# A nanobody against a Leptospira DUF1508 protein

Our target was a DUF1508 domain-containing protein from Leptospira: MKQYKSCLGVSELSNWKFFYKETSNGIYHFLGLRNSGNEVSYHGEGYDEVLSKCIEFAKIVEKNIQNI

The starting nanobody, numbered sequentially along its chain, was: QVQLQESGGGLVAAGGSLRLSCAASGNTRTIVATGWYRQAPGKERELVASILILGDTYYADSVKGRFTISRDNAKNTVYLAMASLKPEDTAVYYCAAKRLARSVELSPKNNEYDYWGQGTQVTVSS

Computed backbone of the complex, before any changes:
């Protein structure tokens, strides 16, 4: 977590918190943490686009949590 | 448990086309990424194409513009459409799938795959 910053303004998925970091080549790495300990991460170009995908991936985890 | 079965390989003349299929069975709702790899004799296995659960795709430079990966969720099947085939495309093609887990990272290229098919031979004659 040392190199990650909190994502502000994310109101979806109240059981989740989202964080990000940017590498030297402009690649954003997003991390979603569920209060139960589940994690998802996603990376790519474009802050808003990758954040949106990480949120959608977290929704998939939420829907399938009994299968994990 | 997930099982993967490749099909659609065979012998084809250079310039021809083939479509490979990767049919998944078992607990397929947990699949979050599918990749196609290939391995020619004496060479390392290489990633050819991948598709993530949210739709992102990746292609190796050697196949970009010629191969197309796609997914049919109703059939639990991922396809690799191969066009303009070259003798250099000759290899055993493997399907691989990544499962949902307590901690999971997705990227278009650098995934750790959990399940592998037995492979299907593609031979392109000159």
């Amino acid at each position: 977590m040392k190199q990650y910053k909190s994502c502000l303004g994310v109101s979806e998925l109240s059981n989740w918190k989202f964080f990000y970091k940017e590498t030297s080549n402009g690649i954003y790495h997003f991390l979603g943490l569920r209060n139960s300990g589940n994690e998802v991460s996603y990376h790519g170009e474009g802050y808003d686009e990758v954040l949106s995908k990480c949120i959608e991936f977290a929704k998939i985890v939420e829907k399938n949590i009994q299968n994990i | 448990q997930v099982q993967l079965q490749e099909s659609g390989g065979g012998l084809v003349a250079a310039g021809g086309s083939l479509r490979l299929s990767c049919a998944a069975s078992g607990n397929t709702r947990t699949i979050v990424a599918t990749g196609w790899y290939r391995q020619a004799p004496g060479k390392e296995r290489e990633l050819v194409a991948s598709i993530l659960i949210l739709g992102d795709t990746y292609y190796a430079d050697s196949v970009k513009g010629r191969f197309t990966i796609s997914r049919d969720n109703a059939k639990n099947t991922v396809y690799l459409a191969m066009a303009s085939l070259k003798p250099e495309d000759t290899a055993v093609y493997y399907c691989a799938a990544k499962r949902l887990a307590r901690s999971v990272e997705l990227s278009p290229k650098n995934n750790e795959y959990d399940y592998w098919g037995q492979g299907t031979q593609v031979t392109v004659s000159s």

All structures and changes in binding came from computer predictions, and none was measured at the bench.

## R29Y + L106Y + S107K

Grafting R29Y + L106Y + S107K onto the starting design, our first baseline, loosened its predicted grip. In CDR1, R29 had only grazed target N64. In CDR3, L106 had made a backbone hydrogen bond with target S41 and packed against Y42 and F57, while S107 rested on target H43. The mutant had no reliable pose, and we could not single out a culprit.

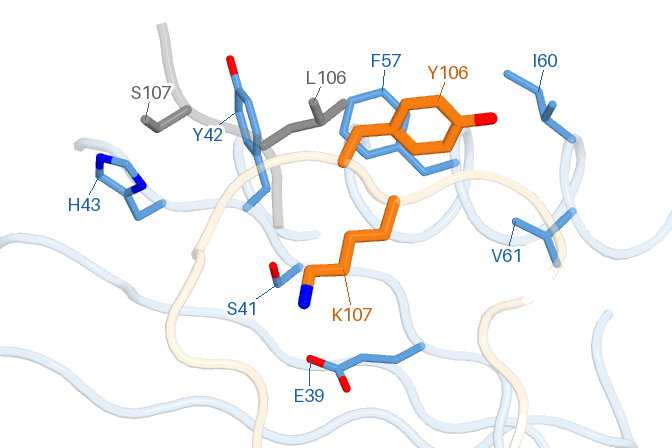
L106Y + S107K near target S41, Y42, H43 and F57, with old side chains gray, new ones orange and target residues blue. The close-ups each come from a single predicted structure, whose polar contacts are dashed; the discussion ignores those that don't recur across predictions.

## R29W + T30D

With R29W + T30D present, the binder's hold was predicted to loosen. These CDR1 positions had contributed little: R29 brushed target N64, and T30 had no lasting partner. Yet the mutant could not be placed with confidence, which such sparse contacts did not explain.

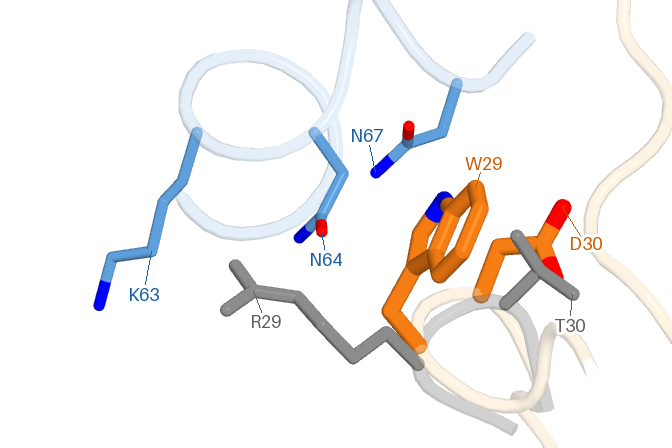
R29W + T30D, laid onto the baseline pose, near target K63, N64 and N67.

## R102Y

R102Y seemed unfavorable to predicted binding. This CDR3 arginine had hydrogen-bonded to the backbone of target S36, and its own backbone paired with target E39. With tyrosine, the pose became uncertain. Perhaps a rigid ring could not mimic arginine's long, flexible reach toward the target's loop.

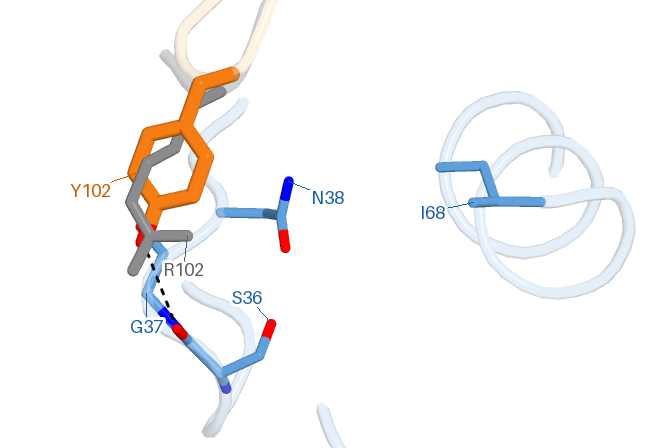
R102Y near target S36, G37 and N38.

## I53W + S103T + V104L

Adding I53W + S103T + V104L greatly loosened the modelled grip. CDR2's I53 had packed on target I60, and CDR3's S103 had hydrogen-bonded to target E39. Binder V104 had paired its backbone with target E39 and S41 while touching V40 and F57. No dependable pose emerged. All three side chains grew, so crowding was plausible, though we could not say where.

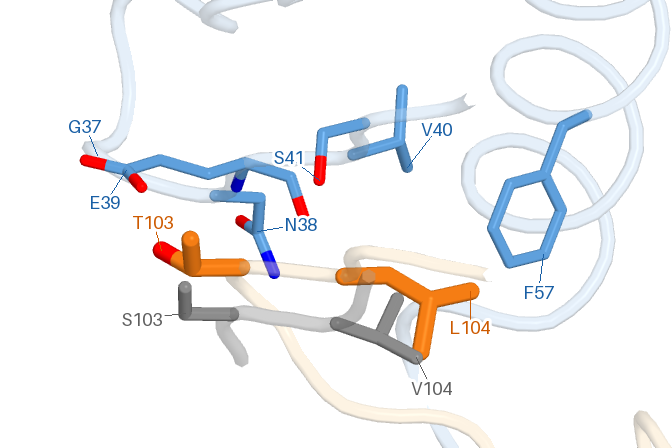
V104L + S103T, laid onto the baseline pose, near target E39, V40, S41 and F57.

## E105S

Once E105S was in place, the predicted hold tightened. The CDR3 glutamate had simply leaned on S41 in the target's strand, whereas serine formed a hydrogen bond with it. A short, neutral side chain may have suited this strand, which also carried the acidic E39. This mutant became our baseline.

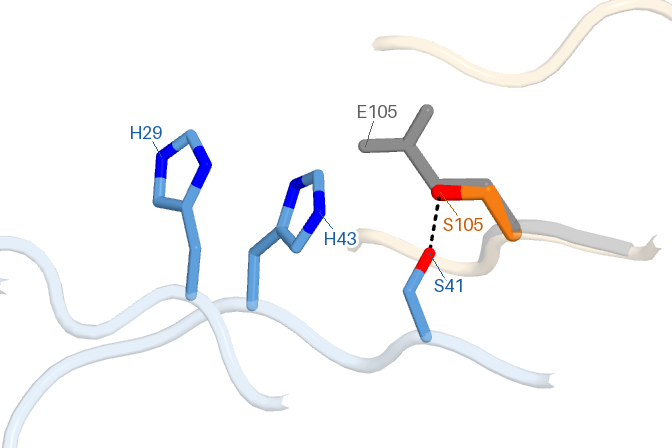
E105S near target H29, S41 and H43.

## R29L + D56E

R29L + D56E appeared to work against binding in the prediction. Binder position 29 lost its faint touch on target N67. In CDR2, E56 kept the aspartate's hydrogen bond to target Y42 and salt bridge to K53, but stopped packing on that lysine. Binder L54 also left target Y42, and binder L106 lost a backbone bond to target H43. The longer acid may have shifted its neighbors, although R29L could have contributed.

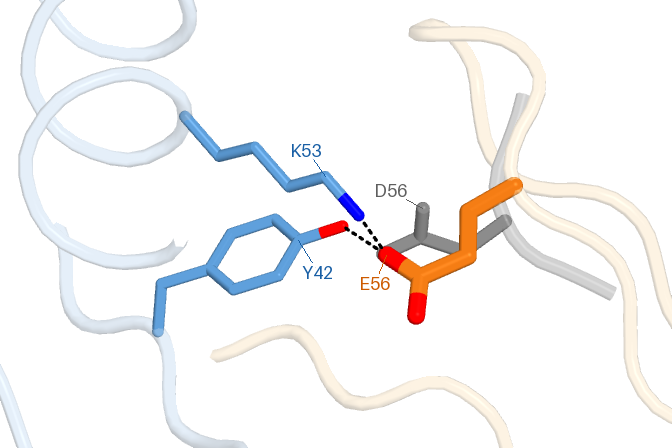
D56E beside target Y42 and K53.

## V32Y + S103K

Grafting on V32Y + S103K improved the computed grip. In CDR1, tyrosine packed on target F57, as valine had. In CDR3, lysine replaced serine's hydrogen bond to target E39 with packing and a salt bridge. Binder I53 and L54 gained contacts with target F57 and I60, respectively, while binder L100 lost V61 on the same helix. The charge pair and the larger ring were both plausible contributors, and we carried both forward.

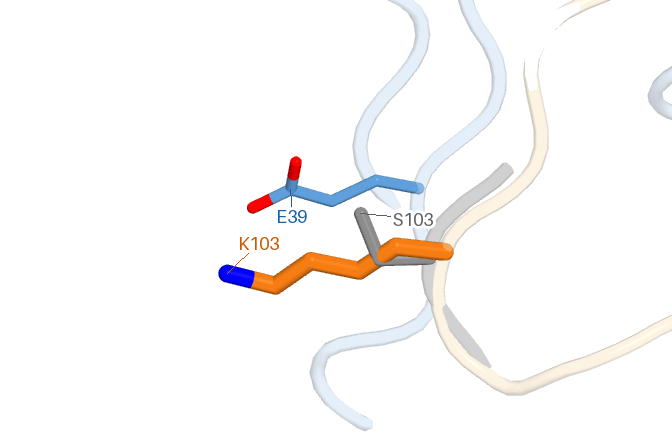
S103K beside target E39.

## K103S + S105A

With K103S + S105A, the hold was predicted to loosen sharply, and no trustworthy pose remained. Binder K103 had packed and formed a salt bridge with target E39, while binder S105 now only skimmed target S41 and F57. Losing the charge pair may have hurt, but earlier baselines had managed with serine at 103, so we could not blame that alone.

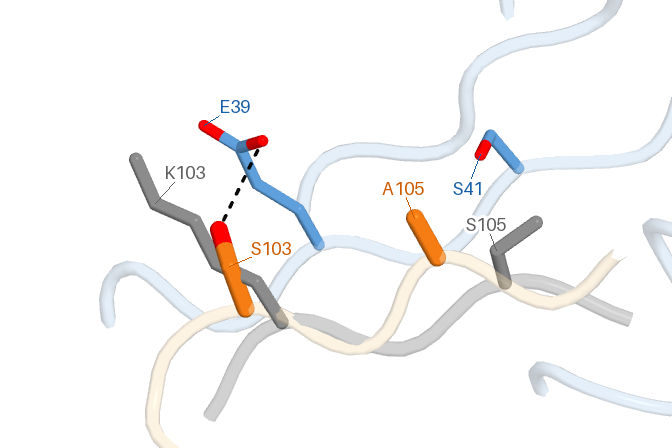
K103S + S105A near target E39 and S41.

## D56P

D56P looked unfavorable for modelled binding. The CDR2 aspartate had offered a hydrogen bond to target Y42 and a salt bridge to K53; proline merely packed on that lysine. Binder L100 and V104 also lost target F57. Proline carries no charge and restricts the backbone, and either property could have unsettled the interface.

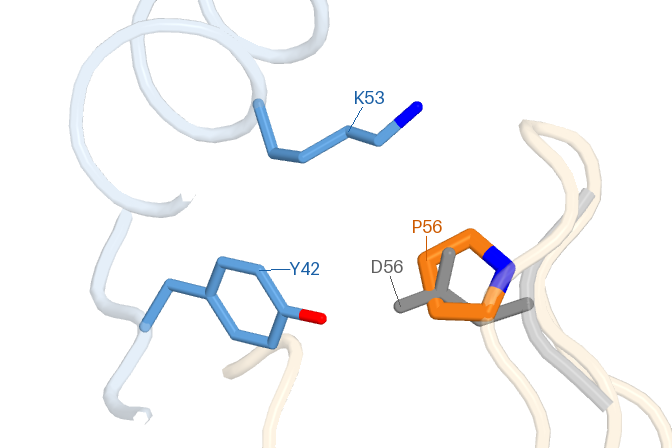
D56P beside target Y42 and K53.

## V104I

Putting V104I into the baseline strengthened its predicted grip. Isoleucine preserved the backbone bonds to target E39 and S41 and the packing on V40, though it gave up F57. Around it, binder L52, L100 and L106 gained target F57, I60 and V40, respectively, while some contacts vanished, including binder D56's hydrogen bond to target Y42. Isoleucine shares valine's strand-friendly branching, and its extra carbon may have encouraged better packing. This was our new baseline.

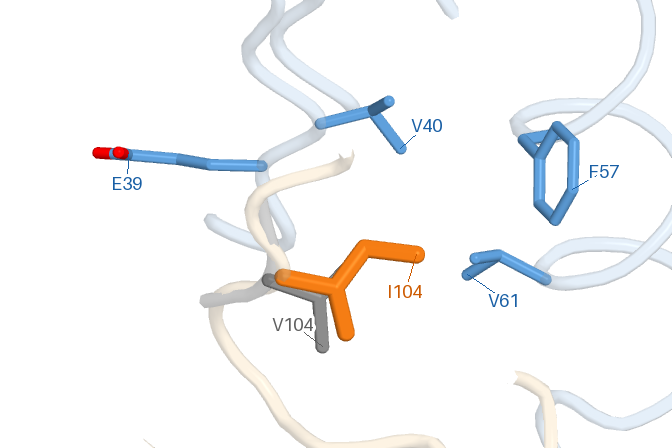
V104I among target E39, V40, F57 and V61.

## R99G

When R99G was present, the computed hold weakened greatly. The CDR3 arginine had hardly reached target N67, and glycine had no stable contact. Elsewhere, contacts were traded: binder I104, for example, swapped target V40 for F57. Those trades did not explain so large a loss. One possibility was that glycine made the loop too flexible.

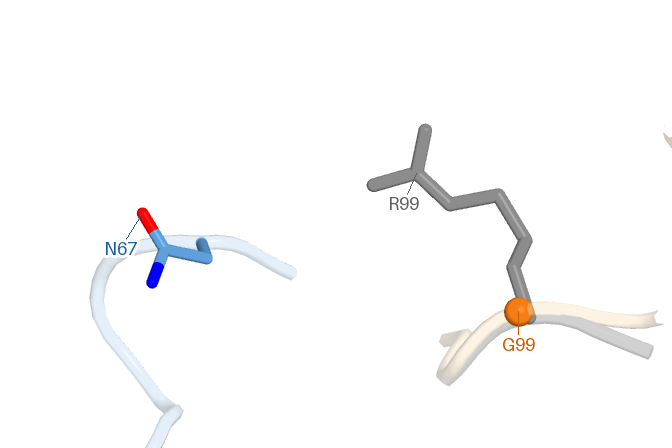
R99G near target N67.

## I53T + L100F + S105E

I53T + L100F + S105E appeared strongly unfavorable to predicted binding. Binder I53 had packed on target F57, but the more polar threonine scarcely touched F57 or I60. In CDR3, F100 kept leucine's contacts with target I60 and N64 but lost I68. Binder E105 went from serine's light touch on target S41 to packing and hydrogen bonding. Thinner hydrophobic packing may have outweighed that gain, though the mutations were not separated.

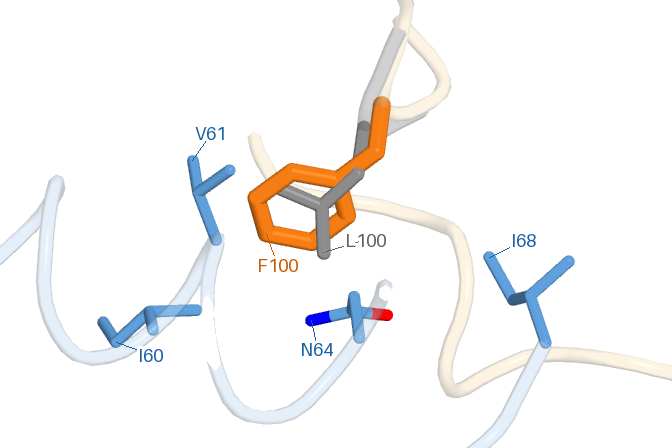
L100F near target I60, V61, N64 and I68.

## R29S + I53V + S107M

Grafting R29S + I53V + S107M onto the baseline improved its modelled grip. Binder S29 grazed target N64 and binder V53 packed on target F57, just as their predecessors had. In CDR3, methionine exchanged serine's hydrogen bond to target H43 for packing on both Y42 and H43, and binder I104 gained target V61. Methionine's flexible chain suits aromatic surfaces, but we could credit only the trio, which joined the baseline.

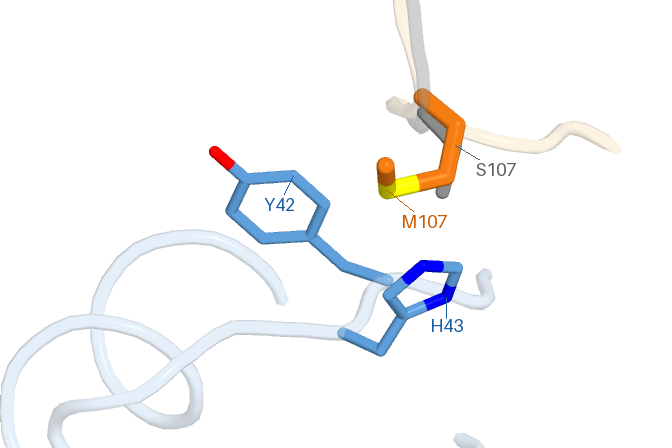
S107M beside target Y42 and H43.

## L106R

With L106R in CDR3, the hold was expected to loosen dramatically. Leucine had nestled among target V40, Y42, K53 and F57. Arginine kept the backbone bond to target S41 and the contact with Y42, but left the others and reached H43 instead. Binder D56 also lost its salt bridge to target K53. A positive charge probably fitted poorly in a largely hydrophobic pocket bordered by lysine.

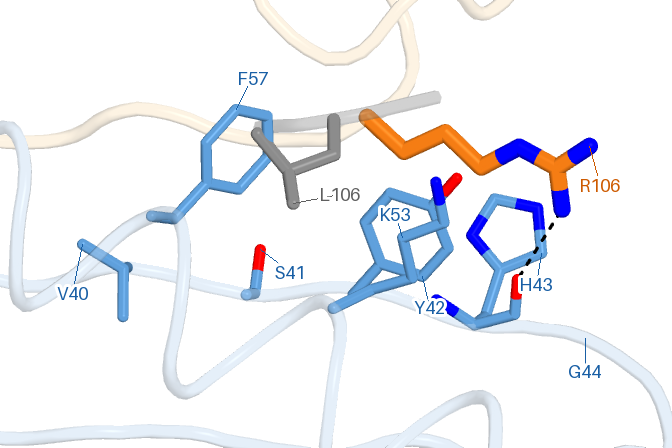
L106R near target V40, Y42, H43, K53 and F57.

## K103S + I104R

K103S + I104R seemed very damaging to computed binding, leaving no credible pose. Binder K103 had supplied the salt bridge to target E39, and binder I104 had paired with the target's strand while packing on V40 and V61. The mutant both removed a charge partner and put a charge in a hydrophobic site; either could have mattered.

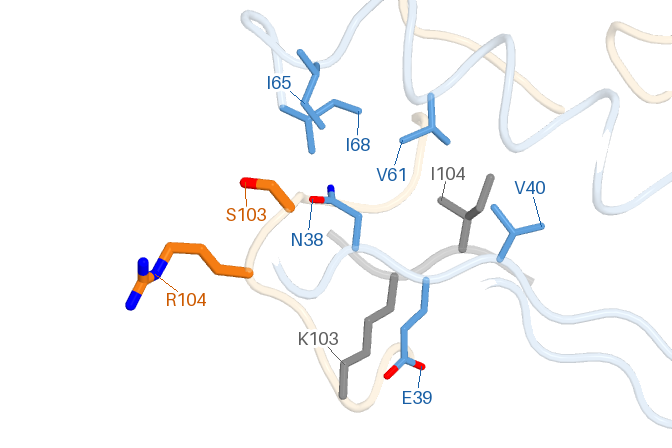
I104R + K103S, laid onto the baseline pose, near target E39, V40 and V61.

## L100Q

Introducing L100Q greatly weakened the predicted grip. This CDR3 leucine had lain against target I60 and N64 on the helix and I68 just beyond it. With glutamine, the binder had no convincing placement. The two side chains are similar in size, so the polar amide was probably a poor match for those isoleucines.

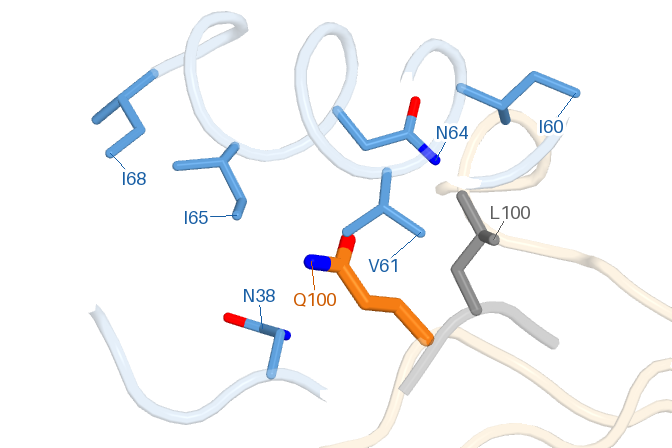
L100Q near target I60, V61, N64 and I68.

## L106Y

Given L106Y alone, the modelled hold loosened. Tyrosine retained the backbone bond to target S41 and packed on Y42, K53 and F57, but lost V40. Despite some gains elsewhere, binder L52 left target F57 and binder I104 left target V61. The ring seemed tolerated better than arginine, yet was probably too bulky to sit as leucine did.

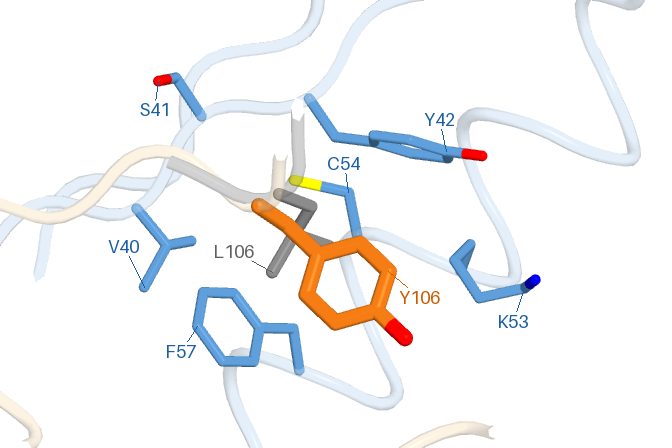
L106Y among target V40, S41, Y42, K53 and F57.

## The final design

The best design carried R29S + V32Y + I53V + S103K + V104I + E105S + S107M. It had a confidently modelled interface and was predicted to bind far better than the start.

Its sequence was: QVQLQESGGGLVAAGGSLRLSCAASGNTSTIYATGWYRQAPGKERELVASILVLGDTYYADSVKGRFTISRDNAKNTVYLAMASLKPEDTAVYYCAAKRLARKISLMPKNNEYDYWGQGTQVTVSS

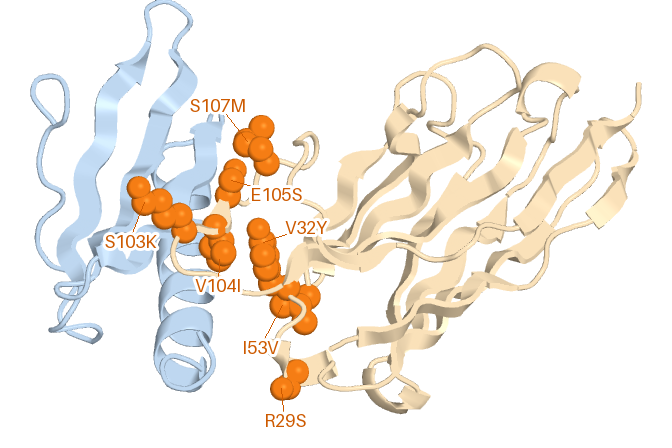
The final complex, with the target pale blue, the binder pale orange and side chains that differ from the start as orange spheres.

## What this target wanted

The predictions favored a CDR3 running along the target's strand, with the backbones of binder R102, I104 and L106 bonded to target E39 and S41. They also favored branched hydrophobic side chains reaching the target's helix: leucine at binder 100 against I60 and I68, isoleucine at 104 against V40 and V61, and leucine at 106 against V40, Y42 and F57. Binder Y32, L52, V53 and L54 completed the cover over target F57.

Around that core, the preferred designs paired binder D56 with target K53 and binder K103 with target E39. They had a small serine at binder 105 and methionine at 107 over target Y42 and H43. Support for Y32, V53, K103 and M107 came only from combined mutations.

The predictions argued against polar or charged side chains in the hydrophobic core, tyrosine at binder 102 or 106, and proline at 56. They also disfavored glycine at binder 99, a reminder that a residue with almost no target contact could still matter.